# Single swaps in a minibinder against a bacterial VapC toxin

A methionine on one helix of a bacterial type II toxin-antitoxin system VapC family toxin meets several side chains of a 69-residue minibinder. Around it lies a largely hydrophobic site, bordered by aspartates and an arginine. All structures and binding effects described here are computed, and none has been tested experimentally.

Target sequence: MEPRRVLIDTNVVLWAASDTHRLSRRARSTLNDAATRPWLSAVTGVEIATKVAIGKLRLDLPAGEFIAEGSRSLGAAVLPVTMEHALGVSDLPMHHRDPFDRLLVAQARSEGLAILTADRVFARYDVEVIW

Starting binder sequence: MREIMKLMLKAFQNEDEEKIEESFEKIFEKYKEYAKKNGFDEDEAKESFARDRIIAFLAFKVDGPKVLN

Co-folded model of the target and the binder:
Amino acid sequence: MEPRRVLIDTNVVLWAASDTHRLSRRARSTLNDAATRPWLSAVTGVEIATKVAIGKLRLDLPAGEFIAEGSRSLGAAVLPVTMEHALGVSDLPMHHRDPFDRLLVAQARSEGLAILTADRVFARYDVEVIW
Amino acid sequence: MREIMKLMLKAFQNEDEEKIEESFEKIFEKYKEYAKKNGFDEDEAKESFARDRIIAFLAFKVDGPKVLN
Repeated sequence: MEPRRVLIDTNVVLWAASDTHRLSRRARSTLNDAATRPWLSAVTGVEIATKVAIGKLRLDLPAGEFIAEGSRSLGAAVLPVTMEHALGVSDLPMHHRDPFDRLLVAQARSEGLAILTADRVFARYDVEVIW
Repeated sequence: MREIMKLMLKAFQNEDEEKIEESFEKIFEKYKEYAKKNGFDEDEAKESFARDRIIAFLAFKVDGPKVLN
């Protein structure tokens, strides 16, 4: 059986840490499955750190420690942003105006990952969406 | 828009922070036209540009010496 390779969006990381009822049954099942190979984009770390710094997000611990603990708890590896990923953002239609969301699509397409997200707009791209 | 991202990646090759900022000022002028075509207001354009710059920075840190021609 091939492992399910998934890229986790920012909200899923936050919800898995403190608000698990917001995860769908399928999302929880996917994250709990030992065959799942979860990934976090490096941009998720930037997004969380930025939101904490500007007061849009409150965490019980520093953002760096939160991300490290979340990654460990989920068994997720960090996916760096490459030049191929960055250029791929430019090739995508503007279904998301936010380049960070389009970056997740570009990374998922480049790396052969499904995206674990509640955001239905991701389904408008040519990527597998789990929810 | 691929050209704008290529310019951003190339701008980070400068060793001088002042030259990097000068390059991004020029790139932002081009970016505003792109943003207008996609219906962004000026505040949205500034935020989107800042996020694209972050993407370019992260990619530069990973691939830096491999600037695409």

The binder's third helix lies across target Val43, Val46, Met83, Pro99 and Phe100. Its first helix covers target Ala86 and Leu87, while its second helix and the following loop reach Met94 and Arg97. Each variant makes one swap in the parent sequence, the best design up to that point, and is compared with it.

## 1. Arg2Lys

Arg2Lys seems to hurt predicted binding severely. In the binder's first helix, Arg2 rests against target Leu87 and forms a salt bridge with Asp91. With lysine, the complex cannot be modeled reliably. The positive charge is retained, and the contacts do not explain so large a loss. Arginine stays.

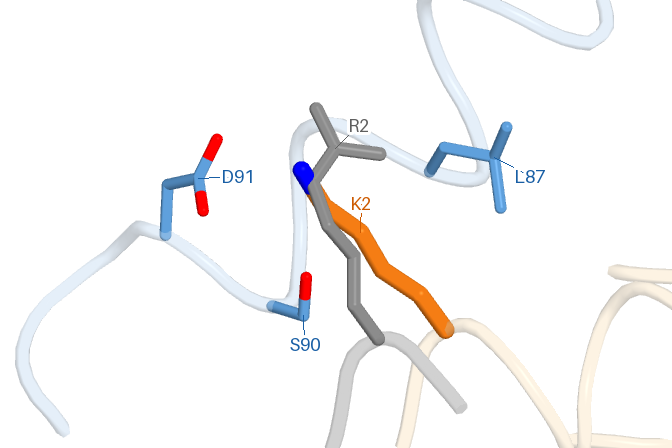
Arg2Lys near target Leu87, Ser90 and Asp91, with the old side chain in gray, the new one in orange and target residues in blue. The close-ups each come from a single predicted structure, whose polar contacts are dashed; some don't hold up in repeat predictions, and the text doesn't count them.

## 2. Gly64Lys

Gly64Lys, in the binder's third helix, strongly disfavors binding in the model. Gly64 only grazes target Met83, and the variant has no dependable bound arrangement. A long, charged side chain may be hard to accommodate where glycine takes up almost no room. The swap is dropped.

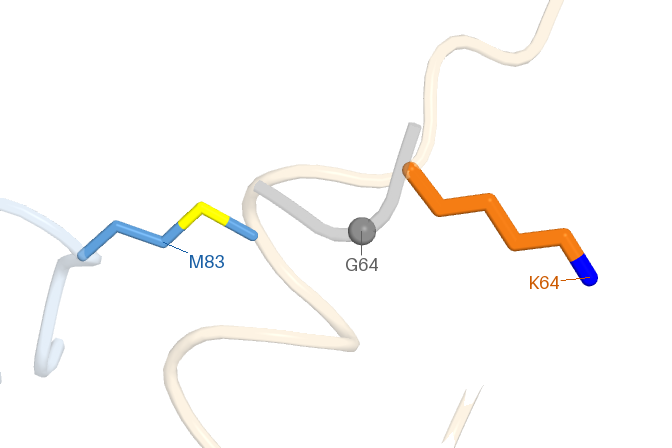
Gly64Lys near target Met83, with the variant superimposed on the earlier design's pose.

## 3. Leu58Ile

Predicted binding by the Leu58Ile variant trails far behind that of the parent sequence. Leu58, in the third helix, fits against target Val43, Val46 and Val81, whereas isoleucine yields no convincing complex. The two side chains are equal in size but branch differently, suggesting that this valine cluster is selective for shape. Leucine stays.

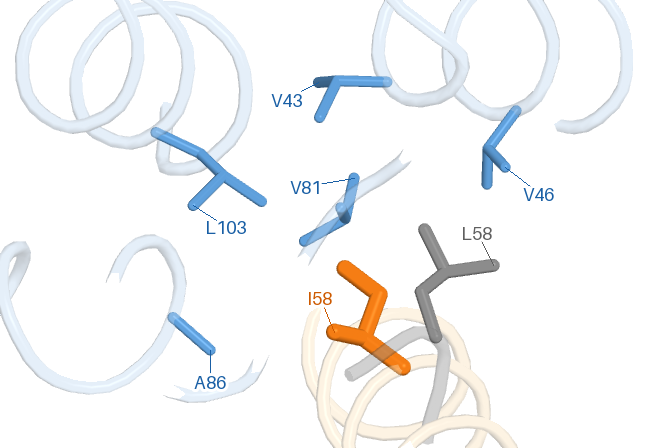
Leu58Ile among target Val43, Val46, Val81, Ala86 and Leu103.

## 4. Asn38Tyr

Asn38Tyr is worth a look, because it improves predicted binding. Both residues, in the binder's second helix, contact target Met94 and make a backbone hydrogen bond to Arg97. The neighboring binder Gly39 loses its own backbone hydrogen bond to Arg97. The gain may come from offering Met94 a larger, less polar surface than asparagine can. Tyr38 enters the parent sequence.

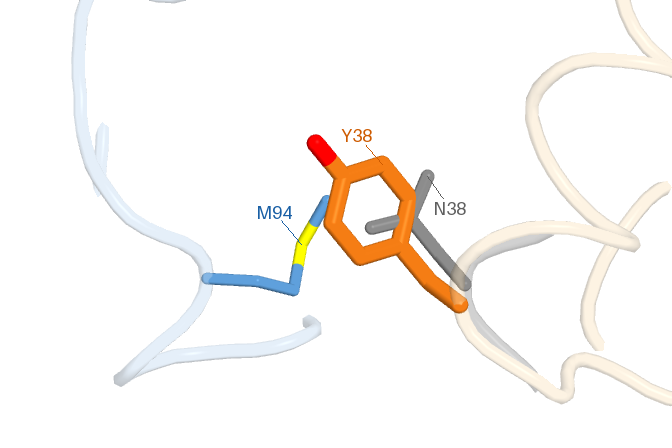
Asn38Tyr beside target Met94.

## 5. Phe40Tyr

Due to Phe40Tyr, the modeled interaction is badly undermined. Phe40, in the loop after the second helix, lies against target Arg97, and the tyrosine variant cannot be placed with confidence. The only addition is a hydroxyl, which may lack room or a hydrogen-bonding partner. Phenylalanine is retained.

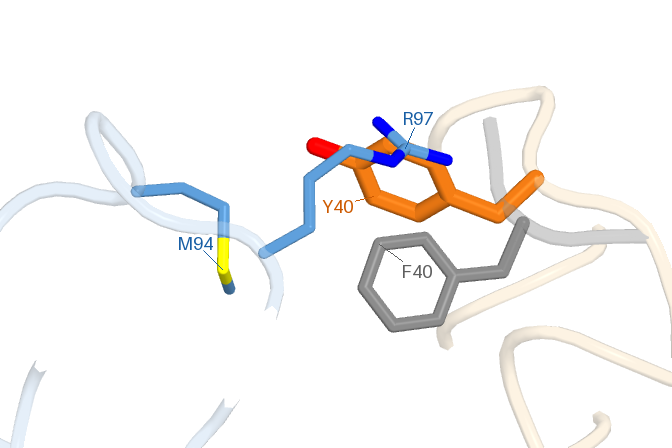
Phe40Tyr near target Met94 and Arg97, with the variant overlaid on the earlier design's pose.

## 6. Leu58Phe

Leu58Phe seems very harmful to predicted binding. Leucine's contacts with target Val43, Val46 and Val81 give way to an uncertain pose. Phenylalanine is hydrophobic too, but its rigid ring is probably too bulky. Together with the isoleucine result, this points to a need for leucine's particular shape, and Leu58 remains.

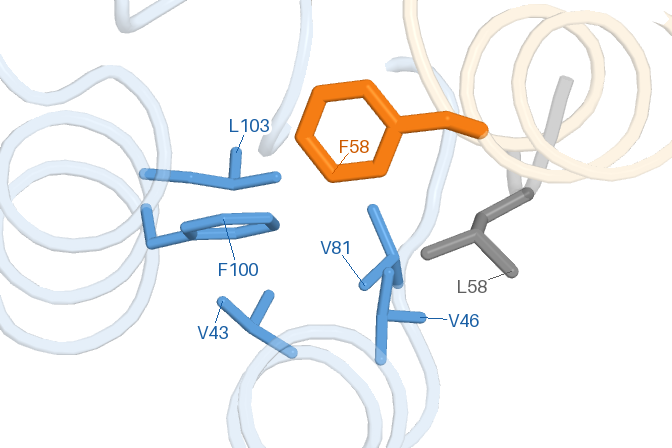
Leu58Phe among target Val43, Val46, Val81, Phe100 and Leu103.

## 7. Met5Phe

Met5Phe, in the first helix, weighs heavily against binding in the prediction. Met5 covers target Ala86 and Leu87, while the variant settles into no reliable position. A flexible, unbranched chain can presumably follow this helical surface better than a flat ring. The swap is discarded.

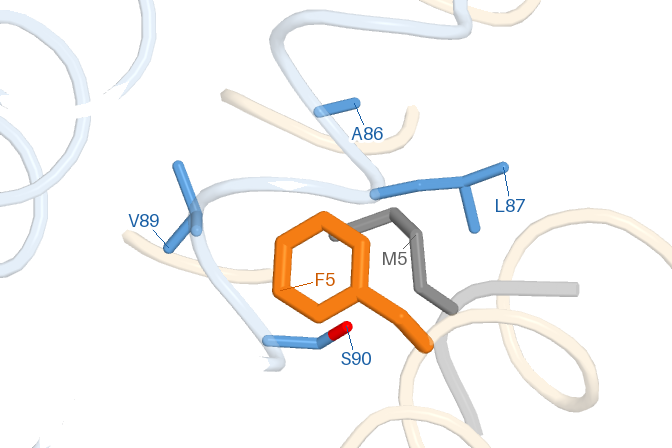
Met5Phe near target Ala86, Leu87, Val89 and Ser90.

## 8. Lys6Asp

Computed binding by the Lys6Asp variant falls well short of the parent sequence's. Lys6, in the first helix, makes only marginal contact with target Leu87, yet aspartate leaves the pose unresolved. That contact explains little. The reversed charge may suit a target helix carrying Asp91 poorly, or aspartate may weaken the binder's own helix. Lysine stays.

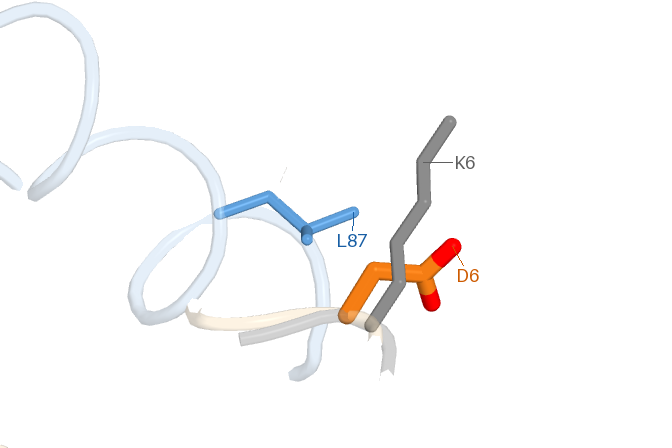
Lys6Asp beside target Leu87.

## 9. Asp63Ala

Asp63Ala merits attention, because it greatly impairs predicted binding. Asp63, in the third helix, touches target Met83 and hydrogen-bonds to its backbone. The alanine variant gives no trustworthy complex. A methyl group cannot accept a hydrogen bond, so the swap probably removes a polar anchor for this end of the helix. Aspartate is kept.

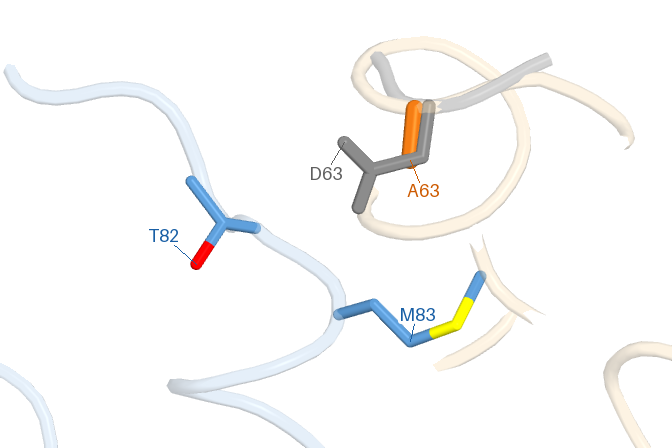
Asp63Ala near target Thr82 and Met83, with the variant superimposed on the earlier design's pose.

## 10. Met5Leu

With Met5Leu, the predicted interaction is sharply weakened. Methionine lies over target Ala86 and Leu87, but leucine, like phenylalanine, produces no well-defined pose. Hydrophobicity alone appears insufficient here, and methionine's reach and flexibility may be what fits. Met5 remains.

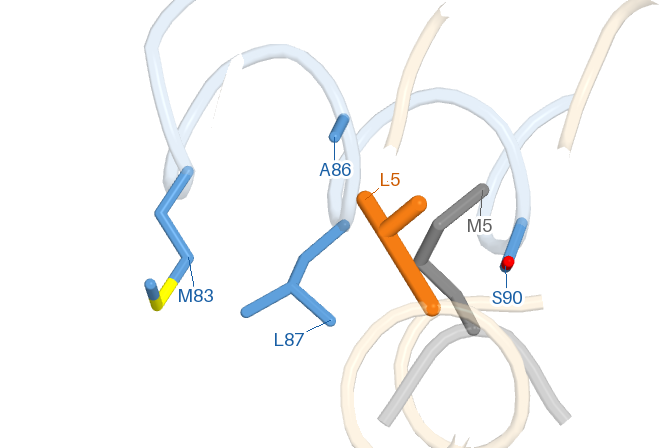
Met5Leu near target Met83, Ala86, Leu87 and Ser90, with the variant overlaid on the earlier design's pose.

## 11. Leu68Val

Leu68Val seems to cost a great deal of predicted binding. In the current parent sequence, Leu68 sits at the end of the third helix against target Met83. With valine, the model finds no secure placement. Valine is shorter, but one peripheral contact does not readily account for an effect this large. Leucine is retained.

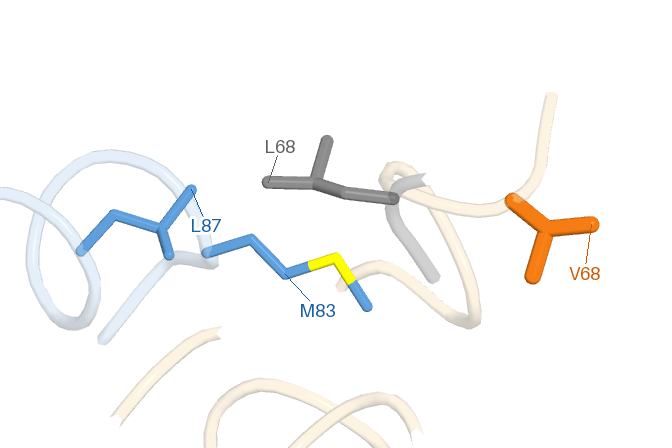
Leu68Val near target Met83 and Leu87.

## 12. Glu15Pro

Glu15Pro, in the loop after the binder's first helix, favors binding in the model. Neither residue makes a lasting contact with the target, so the interface offers no direct explanation. Proline restricts backbone motion and might help hold the helices in a suitable arrangement. Pro15 joins Tyr38 in the parent sequence.

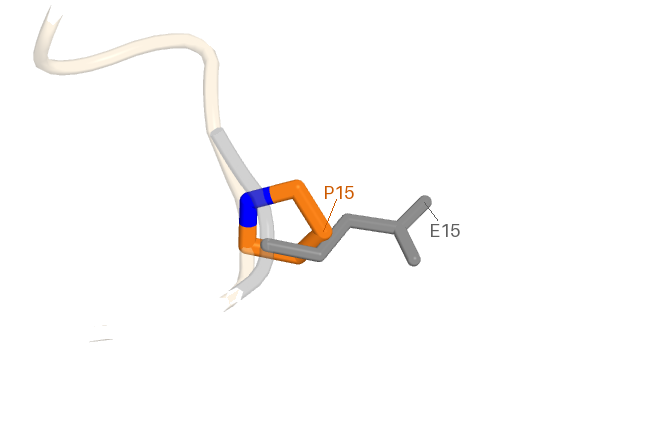
Glu15Pro, with no target residue close enough to be drawn.

## 13. Arg51Lys

Predicted binding by the Arg51Lys variant surpasses that of the parent sequence. Arg51, in the third helix, forms salt bridges with target Glu47 and Asp98 and lies against Asp98, Pro99 and Phe100. Lysine keeps all of these except the Glu47 bridge, which therefore appears dispensable. Its slimmer tip may fit more easily beside Asp98, although the contacts do not establish why it does better. Lys51 is carried forward.

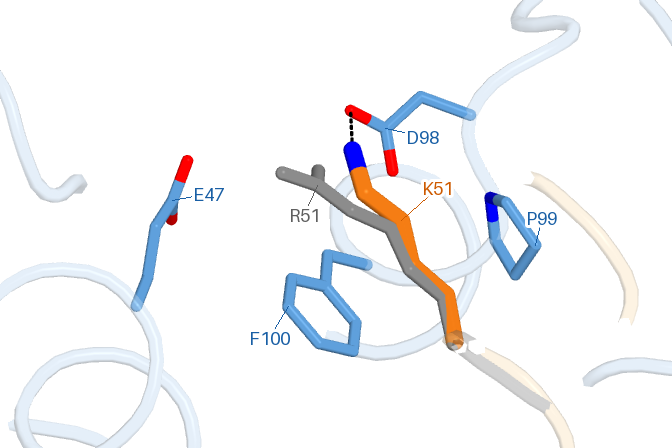
Arg51Lys among target Glu47, Asp98, Pro99 and Phe100.

## 14. Ala59Ile

Ala59Ile is notable, because it lowers predicted binding drastically. Isoleucine touches the same target residues as alanine does from the third helix: Val81, Thr82 and Met83. Elsewhere, binder Met5 and Leu9 lose target Leu87, and binder Ile55 loses target Ala86. The extra bulk probably props the binder away from this target helix. Alanine stays.

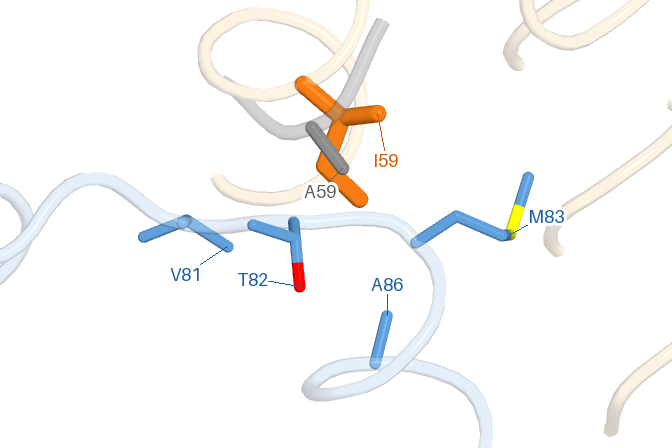
Ala59Ile against target Val81, Thr82, Met83 and Ala86.

## 15. Ala59Leu

Due to Ala59Leu, the computed interaction is much weaker. Leucine keeps alanine's contacts with target Thr82 and Met83 but loses Val81. Binder Arg2, Leu9 and Asp63 also part from target Ser90, Leu87 and Thr82, respectively. Both larger residues thus disturb contacts well beyond position 59, suggesting that close approach requires a small side chain. The swap is not kept.

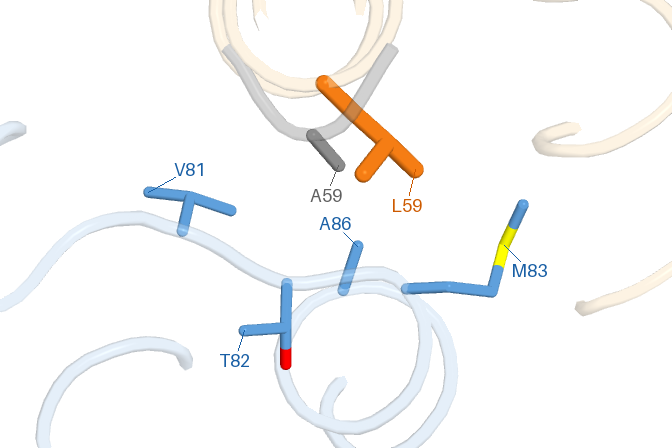
Ala59Leu near target Val81, Thr82, Met83 and Ala86.

## 16. Arg2Lys

Arg2Lys, now made alongside Tyr38, Pro15 and Lys51, seems not to matter for predicted binding. Lysine preserves the salt bridge with target Asp91 and the contact with Ser90. It gives up Leu87 and gains a backbone hydrogen bond to Ser90. The contrast with variant 1 suggests that the improved parent sequence is more tolerant, though no single earlier swap can be credited. Arg2 is retained.

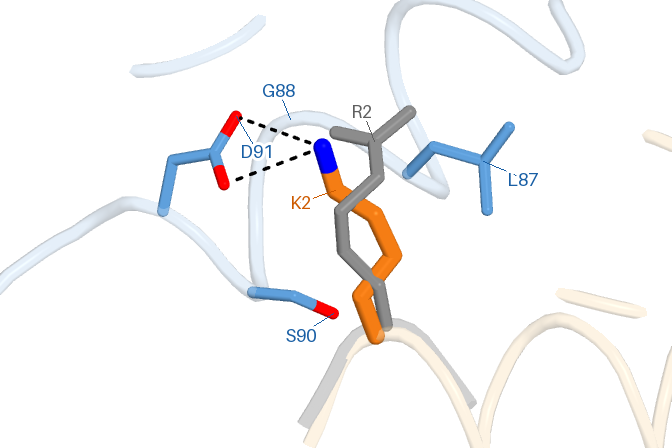
Arg2Lys near target Leu87, Gly88, Ser90 and Asp91.

## 17. Tyr38Met

Tyr38Met, in the second helix, has a roughly neutral influence on modeled binding. Methionine still contacts target Met94, but the backbone hydrogen bond to Arg97 disappears, as does the contact between binder Asp63 and target Thr82. A sizable, mostly nonpolar side chain beside Met94 appears to suffice without an aromatic ring. Tyr38 stays.

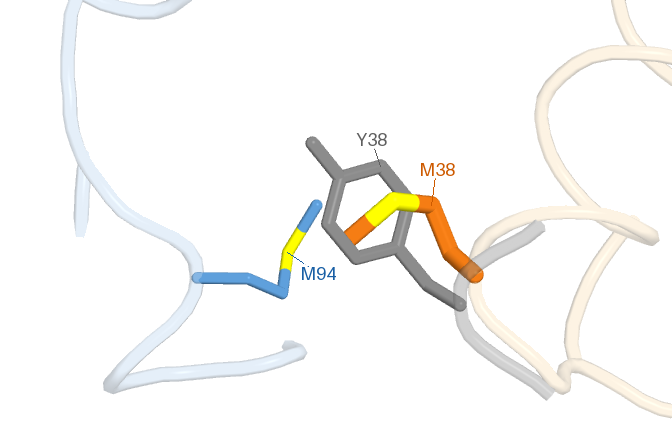
Tyr38Met beside target Met94.

## 18. Leu68Thr

Predicted binding by the Leu68Thr variant resembles that of the parent sequence. Leucine touches target Met83, whereas threonine has no persistent target contact, so that packing appears optional here. The similarly sized valine fared far worse, but before Pro15 and Lys51 were present. The difference could reflect either the background or threonine's polarity. Leucine remains.

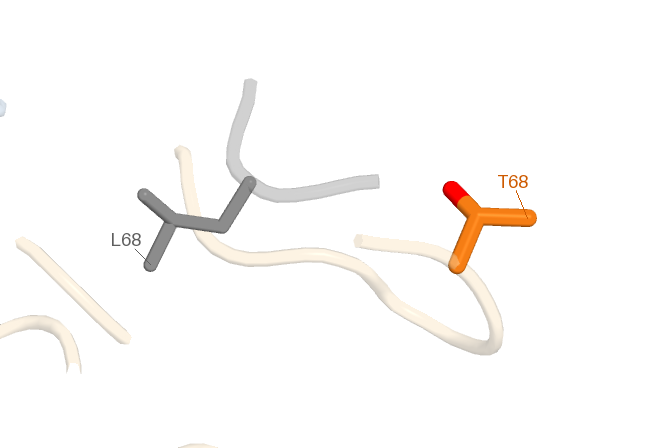
Leu68Thr with the old binder superimposed on the new pose and no target residue close enough to be drawn.

## The resulting design and the site's preferences

The best design carries Glu15Pro/Asn38Tyr/Arg51Lys. It is predicted to bind far better than the starting binder, and its interface is modeled with confidence.

Final binder sequence: MREIMKLMLKAFQNPDEEKIEESFEKIFEKYKEYAKKYGFDEDEAKESFAKDRIIAFLAFKVDGPKVLN

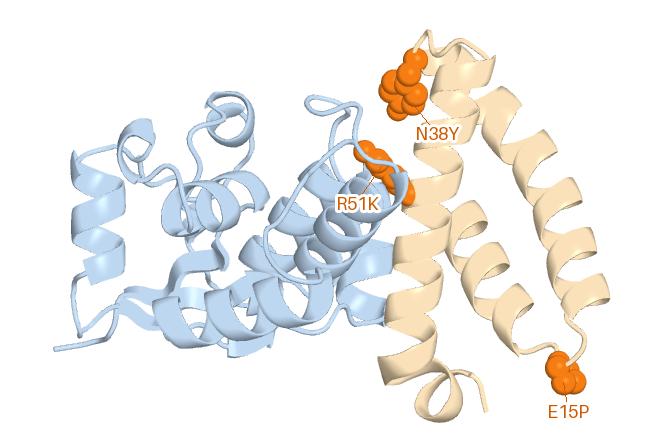
The final complex, with the target in pale blue, the binder in pale orange and the side chains that differ from the start as orange spheres.

The predictions favor a closely fitted hydrophobic core: binder Leu58 against the target's three valines, a small Ala59 against Val81, Thr82 and Met83, and a flexible Met5 over Ala86 and Leu87. Binder Leu9, Ile54 and Ile55 complete this core in the models but were not varied.

Around it, the predictions favor binder Asp63 at the backbone of target Met83, Lys51 beside Asp98, and Phe40 against Arg97. Position 2 pairs with target Asp91 through arginine or, in the improved background, lysine. Tyrosine or methionine at binder position 38 suits target Met94, and proline is preferred at position 15, away from the interface.

The predictions argue most clearly against added bulk at binder position 59. They also disfavor the other hydrophobic shapes tried at 5 and 58, alanine at 63, tyrosine at 40, aspartate at 6, lysine at 64 and valine at 68. These latter swaps were all assessed before Pro15 and Lys51 were present, so their penalties may depend on the surrounding sequence.